# Changing a minibinder against PduE

The target is the propanediol dehydratase small subunit PduE from Chloroflexota, possibly one domain of it.

Target sequence: MKDERWTDDFQISSATLCRQADAAREAGFTQLAENLRRAAELTAVPKEELLRIYEALRPGRSTQAELLAIADKLERDYGARQTAAFIREAAAEYARRRLFRPE

Starting binder sequence: LLQAYLLVMQILRGNVDPDDMIKQLEMLFPNPPIYMQVMKEILELVKEAKKKYPGDDDAILDAVMDEVEKKAQ

Predicted starting complex, target first:
């Protein structure tokens, strides 16, 4: 029997994750706070879309333009500014390391 | 899966010590919700992968995500 804790169907609210991120930030745990904030942003994204984004972020799966479009969509459609910024930074790293899908 | 991938990428790119983040979670959330319990397990997986592939961030990421994918299926 699979451990249900590992499914993407957690019913945790964005507000709860934001409060937890705030608590971490007040304690000075900046990296933890950033992670929790991004998780809060993703709660509104449909499960199928989360899987597509994950697959697109794997090395060799997307072009730079495709990753930047994902970031733009997340920010535009879900207000996911922190997650979008993280993906844009990842895209810059992929460009330096040549991890994009060859054309 | 995406949340786990972003967590692991943050750890590896930011040179974050996964032990430190585990301690932070335990301090702030001593009775953790399921999401935090899963985060701690992912952080433990990162610690184990760092032992097997020291200095090889790509191998660490692959090993952790292979385990996460198995648990999530």
């Amino acid at each position: 029997m699979k451990d249900e804790r590992w499914t993407d169907d957690f019913q945790i609210s964005s507000a709860t994750l934001c409060r937890q991120a705030d608590a971490a930030r007040e304690a000075g745990f900046t990296q933890l706070a950033e992670n929790l904030r991004r998780a809060a942003e993703l709660t509104a994204v449909p499960k199928e879309e989360l899987l597509r984004i994950y697959e697109a972020l794997r090395p060799g799966r997307s072009t730079q333009a495709e990753l930047l479009a994902i970031a733009d969509k997340l920010e535009r459609d879900y207000g996911a500014r922190q997650t979008a910024a993280f993906i844009r930074e990842a895209a810059a790293e992929y460009a330096r390391r040549r991890l994009f899908r060859p054309e | 899966l995406l949340q786990a991938y972003l967590l692991v990428m943050q750890i590896l790119r930011g040179n974050v010590d996964p032990d430190d983040m585990i301690k932070q979670l335990e301090m702030l959330f001593p009775n953790p919700p399921i999401y935090m319990q899963v985060m701690k397990e992912i952080l433990e997986l990162v610690k184990e992968a760092k032992k097997k592939y020291p200095g090889d961030d790509d191998a660490i990421l692959d090993a952790v995500m292979d385990e996460v994918e198995k648990k999530a299926q």

All structures and outcomes here are computed predictions, not measurements.

## Round 1: Y5L+Q10Y+Y35L

Problem: Is Y5L+Q10Y+Y35L likely to harm binding?

Solution: Yes, it is predicted to be harmful. On binder helix 1, Leu5 lacks tyrosine's hydrogen bonds to target Tyr94 and the Leu57 backbone. Tyr10 loses glutamine's bonds to target Asn35, Arg38 and the Gln31 backbone. On helix 3, Leu35 only grazes a mostly hydrophobic patch where tyrosine met target Phe10, Leu17 and Ala39. Any of these losses could matter. The starting design remains the current lead.

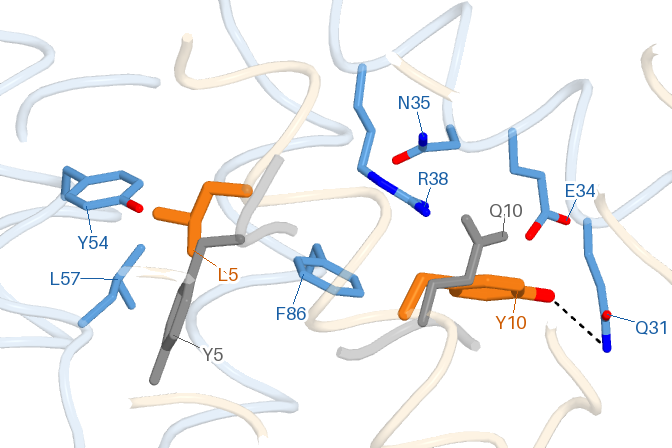
Q10Y and Y5L near target Gln31, Asn35, Arg38 and Tyr54, with old side chains gray, new ones orange and target residues blue. Only one of the repeated predictions is pictured each time, with dashes for its possible hydrogen bonds; the discussion ignores those that don't recur across predictions.

## Round 2: E69K+K71M

Problem: Categorise E69K+K71M: affinity-enhancing, affinity-reducing or affinity-neutral.

Solution: Affinity-neutral, by prediction. On binder helix 4, Lys69 gives up a hydrogen bond to target Tyr54 and turns a salt bridge with target Arg58 into a like-charge pairing. Met71 has less contact with target Trp6 than lysine had. These contacts seem dispensable. Neither change is kept.

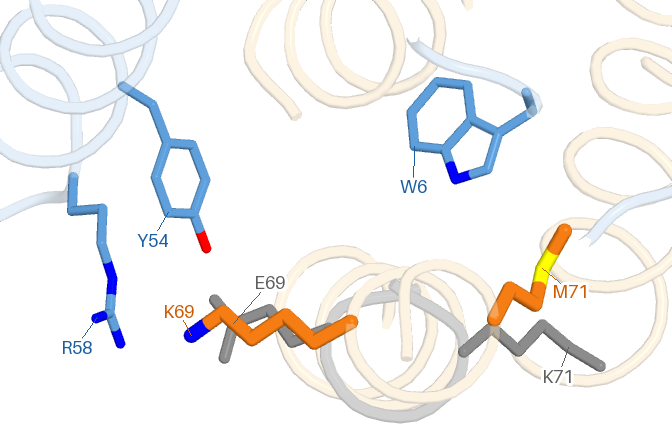
E69K and K71M with target Trp6, Tyr54 and Arg58.

## Round 3: L6Y+F29G

Problem: Should I expect L6Y+F29G to boost binding?

Solution: No, expect a large decline, and the pair is dropped. Binder Leu6 rests against target Phe86, where tyrosine may be too bulky. Glycine removes the ring that binder loop residue Phe29 lays against target Gln20. The variant has no reliable predicted placement, so the cause is uncertain.

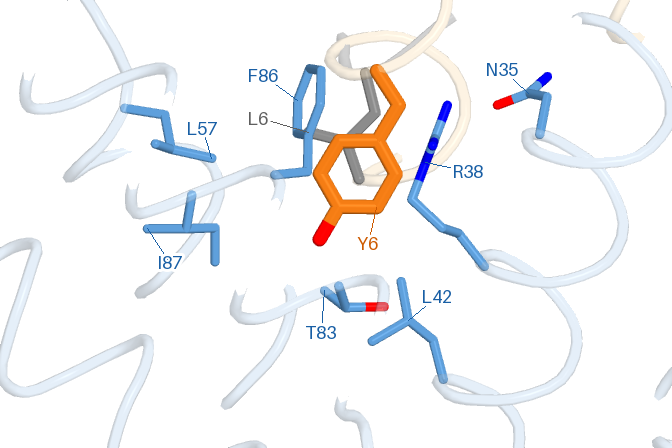
L6Y among target Arg38, Leu42, Leu57 and Phe86.

## Round 4: R13V+Y35W+V68F

Problem: Is R13V+Y35W+V68F likely to weaken binding?

Solution: Yes, a weakening is predicted, and the current lead stays. Valine cannot make the salt bridge from binder Arg13, on helix 1, to target Glu89. The other changes add bulk where binder Tyr35 meets target Phe10 and binder Val68 meets target Trp6. Crowding is plausible, but the modelled complex is too uncertain to show it.

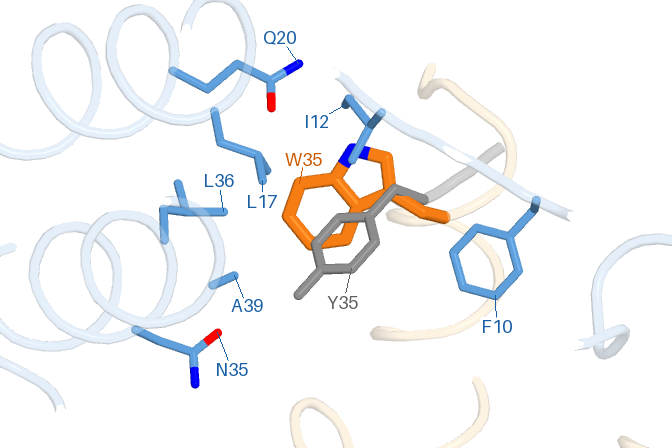
Y35W near target Phe10, Ile12, Leu17 and Ala39.

## Round 5: L7N+R13I+Q24L

Problem: Does L7N+R13I+Q24L enhance affinity, reduce it or leave it alone?

Solution: It is predicted to reduce affinity greatly and is discarded. The binder loses Arg13's charge, gains a polar group at position 7 beside target Asn35, and becomes more hydrophobic at position 24, on helix 2, beside target Phe29. No dependable binding arrangement emerges, leaving the new contacts unknown.

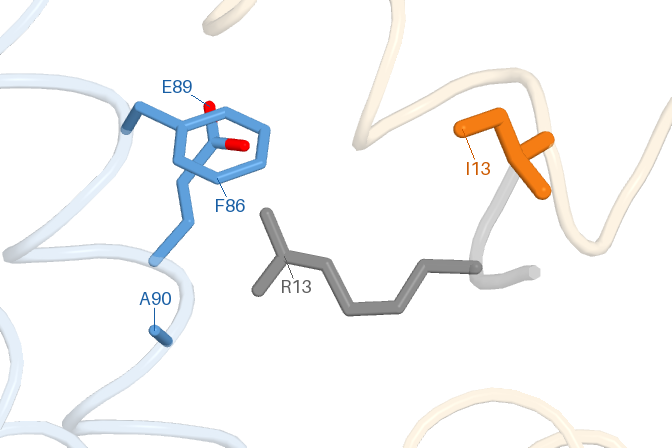
R13I near target Phe86, Glu89 and Ala90, with the variant laid onto the earlier design's pose.

## Round 6: L6R+I34L

Problem: Should I expect L6R+I34L to strengthen binding?

Solution: No, a decline is expected, so neither is kept. Binder Ile34, next to target Arg5, changes conservatively, whereas Arg6 brings a charge to the hydrophobic contact with target Phe86. As with L6Y, the model cannot place the binder confidently. Position 6 may need a compact nonpolar residue, although neither replacement comes alone.

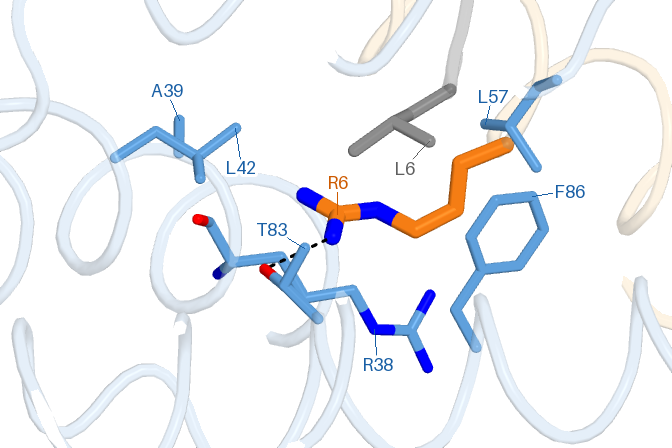
L6R among target Arg38, Leu42, Leu57 and Phe86.

## Round 7: E41D+D62E+K71M

Problem: Is E41D+D62E+K71M likely to harm binding?

Solution: No, it is likely neutral. On binder helix 3, the shorter Asp41 loses glutamate's salt bridge to target Arg5 and hydrogen bond to target Trp6. Binder Met71 also loses touch with that tryptophan, and position 62 still only brushes target Arg58. The lost contacts apparently contribute little. The current lead stays.

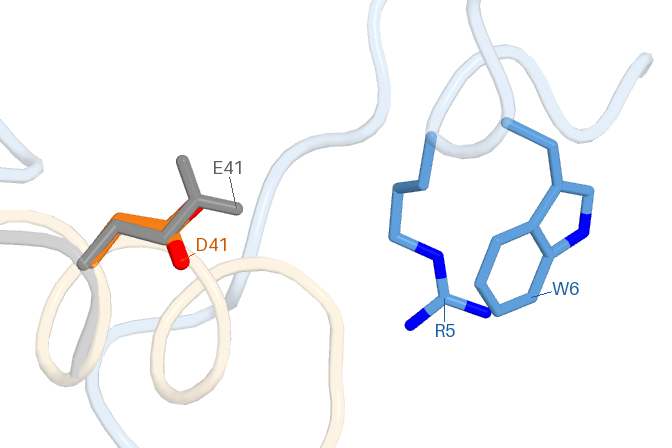
E41D beside target Arg5 and Trp6.

## Round 8: Y5M+I42V

Problem: Categorise Y5M+I42V by its effect on affinity.

Solution: It is predicted to be affinity-neutral and is not carried forward. Binder Met5 loses tyrosine's hydrogen bonds but still lies against target Tyr54, Leu57 and Arg58. Binder Val42, on helix 3, keeps contact with target Trp6. Packing therefore seems to matter more than hydrogen bonding at position 5.

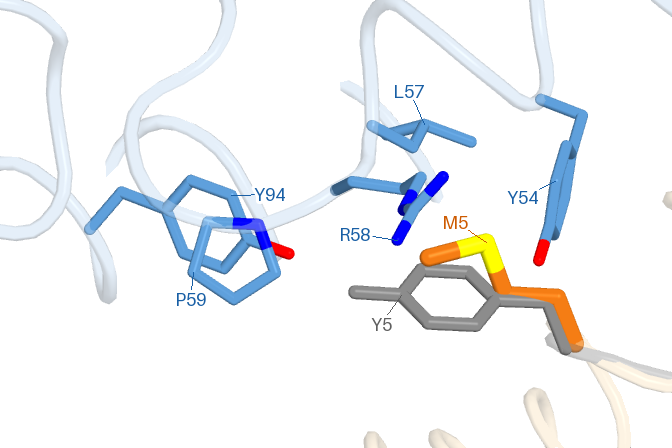
Y5M near target Tyr54, Leu57, Arg58 and Tyr94.

## Round 9: G14D+P32N+A72M

Problem: Should I expect G14D+P32N+A72M to boost binding?

Solution: Yes, a boost is likely. On binder helix 4, Met72 settles against target Trp6, which alanine scarcely reached. Binder Asp14 adds contact with target Gln31, despite the like charge of target Glu34 nearby, while loop position 32 still makes no steady contact. Added packing may explain the gain, though no change is isolated. This design becomes the current lead.

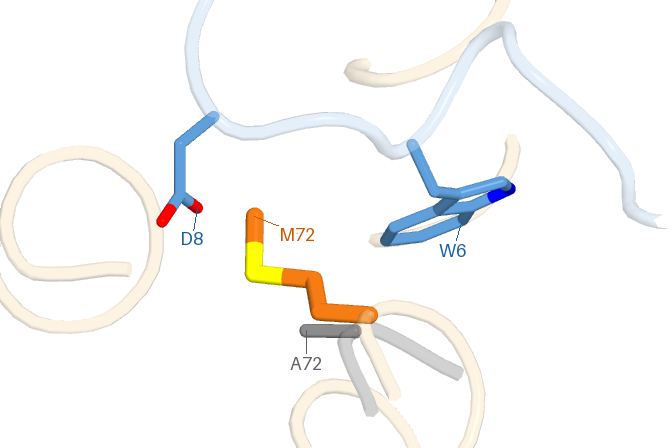
A72M beside target Trp6 and Asp8.

## Round 10: R13I+I42L

Problem: Is R13I+I42L likely to be harmful to binding?

Solution: Yes, it is likely harmful. Binder Ile13 touches target Ala90 and Glu93 but forfeits arginine's salt bridge to Glu89 and contact with Phe86. Binder Leu42 only skims target Trp6, perhaps because it branches differently from isoleucine and valine. Both changes are dropped.

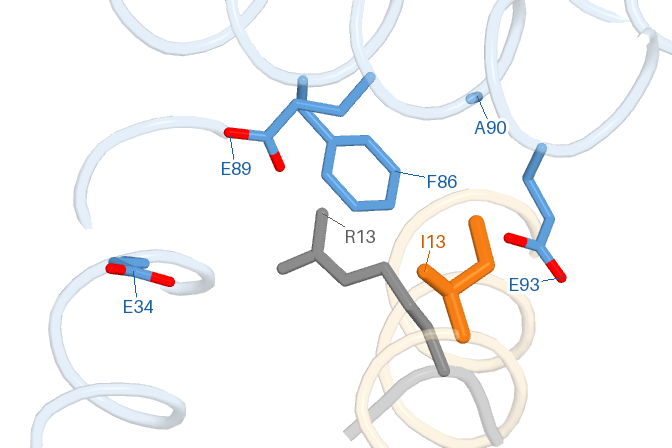
R13I near target Phe86, Glu89, Ala90 and Glu93.

## Round 11: D62E+K71M

Problem: Is D62E+K71M affinity-enhancing, affinity-reducing or affinity-neutral?

Solution: It is computed to be affinity-neutral. The longer binder Glu62, on helix 4, now forms a salt bridge with target Arg58, and Met71 touches target Trp6 as lysine did. As in round 2, pairing with that arginine seems worth little. The current lead is unchanged.

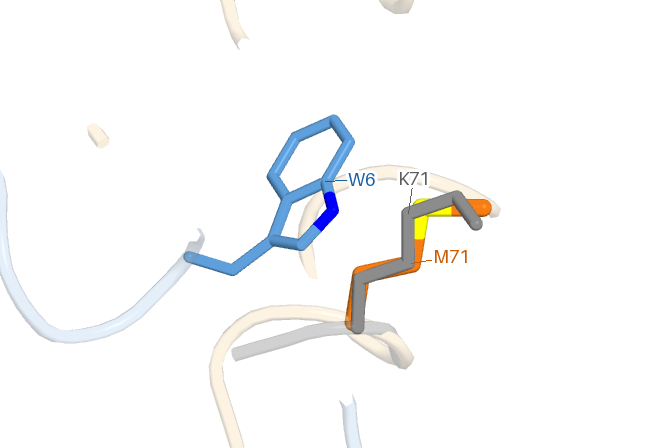
K71M beside target Trp6.

## Round 12: Q3G+L7F

Problem: Should I expect Q3G+L7F to improve binding?

Solution: No, expect essentially no change. On binder helix 1, Gly3 gives up most of glutamine's contact with target Ala39 and Leu42, while Phe7 meets target Asn35 just as leucine did. Both effects may be small, or they may cancel. The pair is not kept.

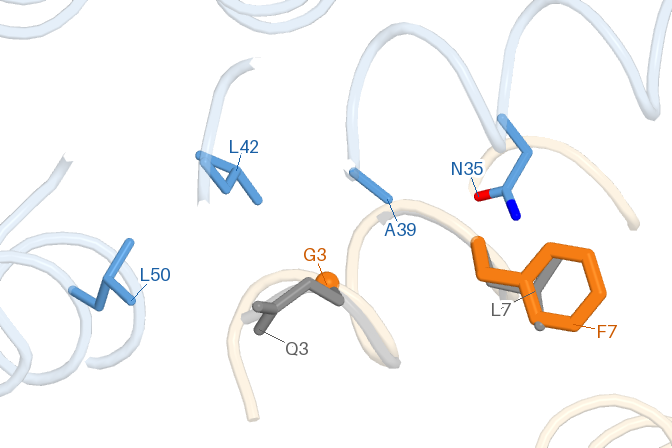
Q3G and L7F near target Asn35, Ala39 and Leu42.

## Round 13: R13Q+I34D+Q37D

Problem: Is R13Q+I34D+Q37D likely to hurt binding?

Solution: Yes, weaker binding is predicted. On binder helix 3, Asp34 stays against target Arg5, and Asp37 upgrades a hydrogen bond with it to a salt bridge. However, uncharged binder Gln13 hardly reaches target Phe86 or Glu89, a loss that may outweigh the new bridge. The current lead stays.

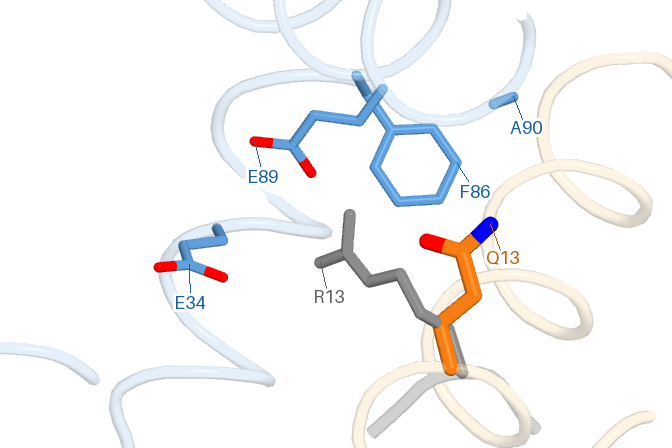
R13Q near target Phe86, Glu89 and Ala90.

## Round 14: M9K+R13Q+K71M

Problem: Categorise the effect of M9K+R13Q+K71M on affinity.

Solution: Affinity-reducing, by prediction, so the set is discarded. On binder helix 1, Lys9 keeps methionine's contact with target Phe86 and adds a salt bridge to target Glu93, but Gln13 loses the bridge to Glu89. Binder Met71 still touches target Trp6. A positive charge one helical turn away apparently does not replace Arg13.

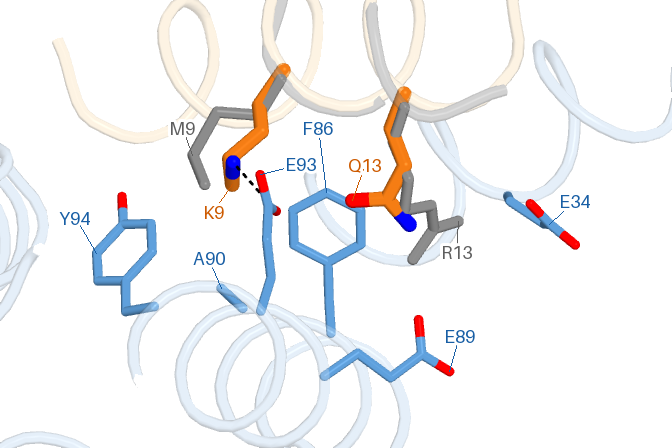
M9K and R13Q near target Phe86, Glu89 and Glu93.

## Round 15: L1M+L7F

Problem: Should I expect L1M+L7F to boost binding?

Solution: Yes, a boost is predicted, and this becomes the current lead. Met1, at the binder's N-terminus, lies against target Tyr54, and binder Phe7 against target Asn35. The leucines had the same partners, so the contacts do not explain the gain. L7F accompanied a different change in round 12, so neither can be credited alone.

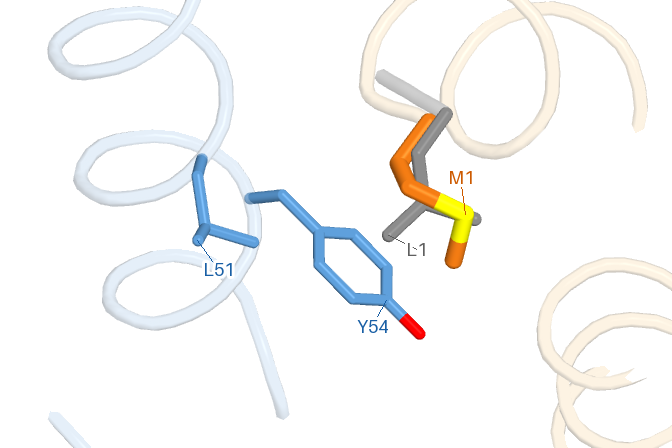
L1M beside target Leu51 and Tyr54.

## Round 16: L25M+E69I

Problem: Is L25M+E69I likely to harm binding?

Solution: No, it is likely beneficial, and both changes join the current lead. On binder helix 2, Met25 keeps the contact with target Leu32, and nearby Leu28 gains one with target Ala27. Binder Ile69 loses the hydrogen bond to target Tyr54 and salt bridge to target Arg58, which already looked dispensable. Helix 2 may sit more snugly, but the contacts leave the cause unclear.

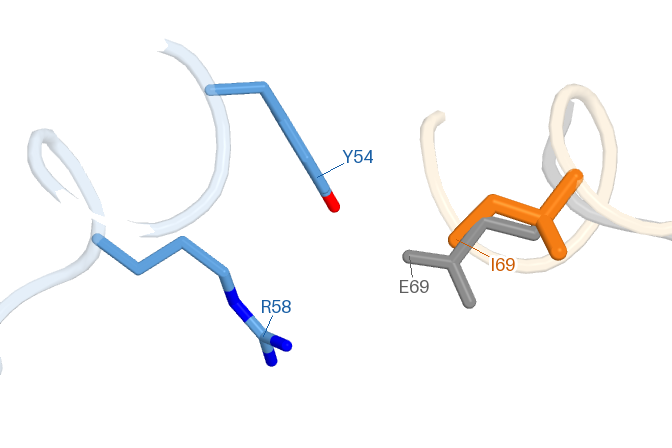
E69I near target Tyr54 and Arg58.

## Round 17: Q3A+R13Q+Q24K

Problem: Does Q3A+R13Q+Q24K raise affinity, lower it or leave it alone?

Solution: It is predicted to lower affinity. Binder Ala3 loses most of glutamine's contact with target Phe10, Ala39 and Leu42, while Lys24 still meets target Phe29. Binder Gln13 again lacks the bridge to target Glu89 and is the likelier cause, since glycine at position 3 is tolerated in round 12. The current lead stays.

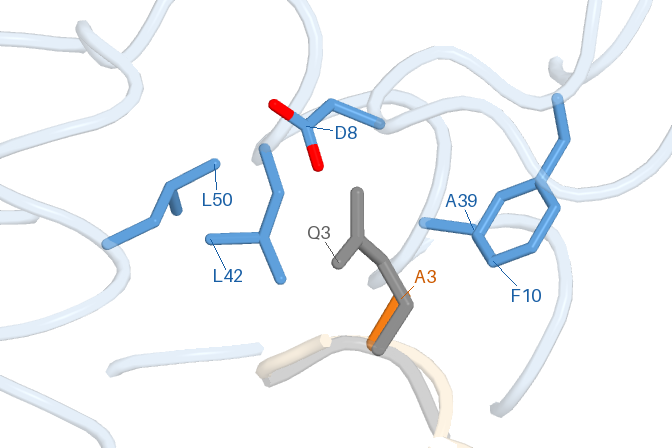
Q3A near target Phe10, Ala39 and Leu42.

## Round 18: V38M+I42A

Problem: Should I expect V38M+I42A to tighten binding?

Solution: No, expect a decline. On binder helix 3, Met38 touches target Thr7 instead of valine's partners Arg5, Trp6 and Phe10, and Ala42 no longer reaches Trp6. The binder shifts, with its Leu2 leaving target Leu42 and Ile53. The two branched side chains may help hold it in register. Neither change is kept.

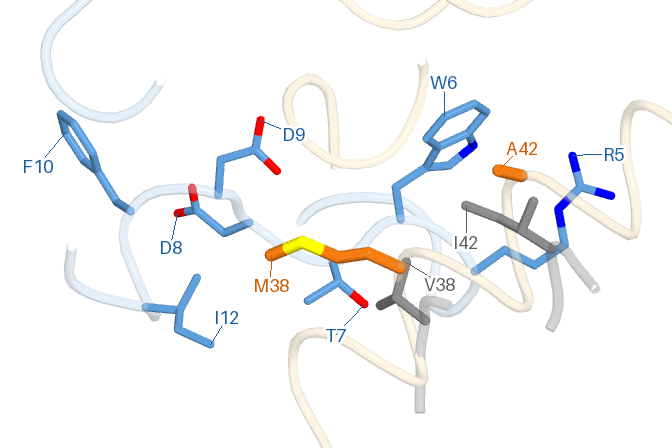
V38M and I42A near target Arg5, Trp6, Thr7 and Phe10.

## The final design

The best design comes from round 16 and carries L1M+L7F+G14D+L25M+P32N+E69I+A72M. Its modelled interface is confident, and it is predicted to bind far better than the starting design.

Final binder sequence: MLQAYLFVMQILRDNVDPDDMIKQMEMLFPNNPIYMQVMKEILELVKEAKKKYPGDDDAILDAVMDEVIKKMQ

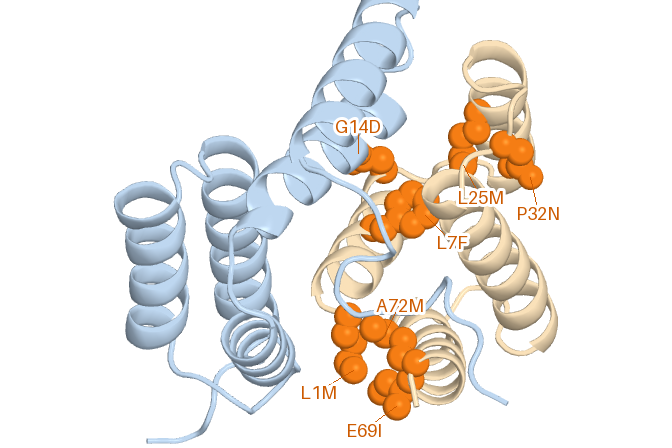
The whole final complex, with the target pale blue, the binder pale orange and side chains that differ from the start as orange spheres.

## What this target wants from a binder

Every round combines changes, so preferences at single positions are inferences.

On binder helix 1, the predictions favor Arg13, which pairs with target Glu89 and rests on Phe86. Every variant replacing it fares worse, even with a new salt bridge elsewhere. They also favor leucine at position 6, tyrosine or methionine at 5 against target Tyr54 and Leu57, and glutamine at 10 for hydrogen bonds around target Gln31 and Arg38.

Elsewhere they favor well-fitted hydrophobic packing. Target Trp6 is covered by binder Val38, isoleucine or valine at 42, Val68 and Met72. Binder Tyr35 lies against target Phe10, Ile12 and Leu17, while binder Met25 and Leu28 meet target Leu32 and Phe29 respectively.

The predictions argue against removing the charge at binder position 13, adding bulk or charge at 6, and disturbing the fit at 35, 38 and 42. Salt bridges to target Arg5 and Arg58 appear to offer little.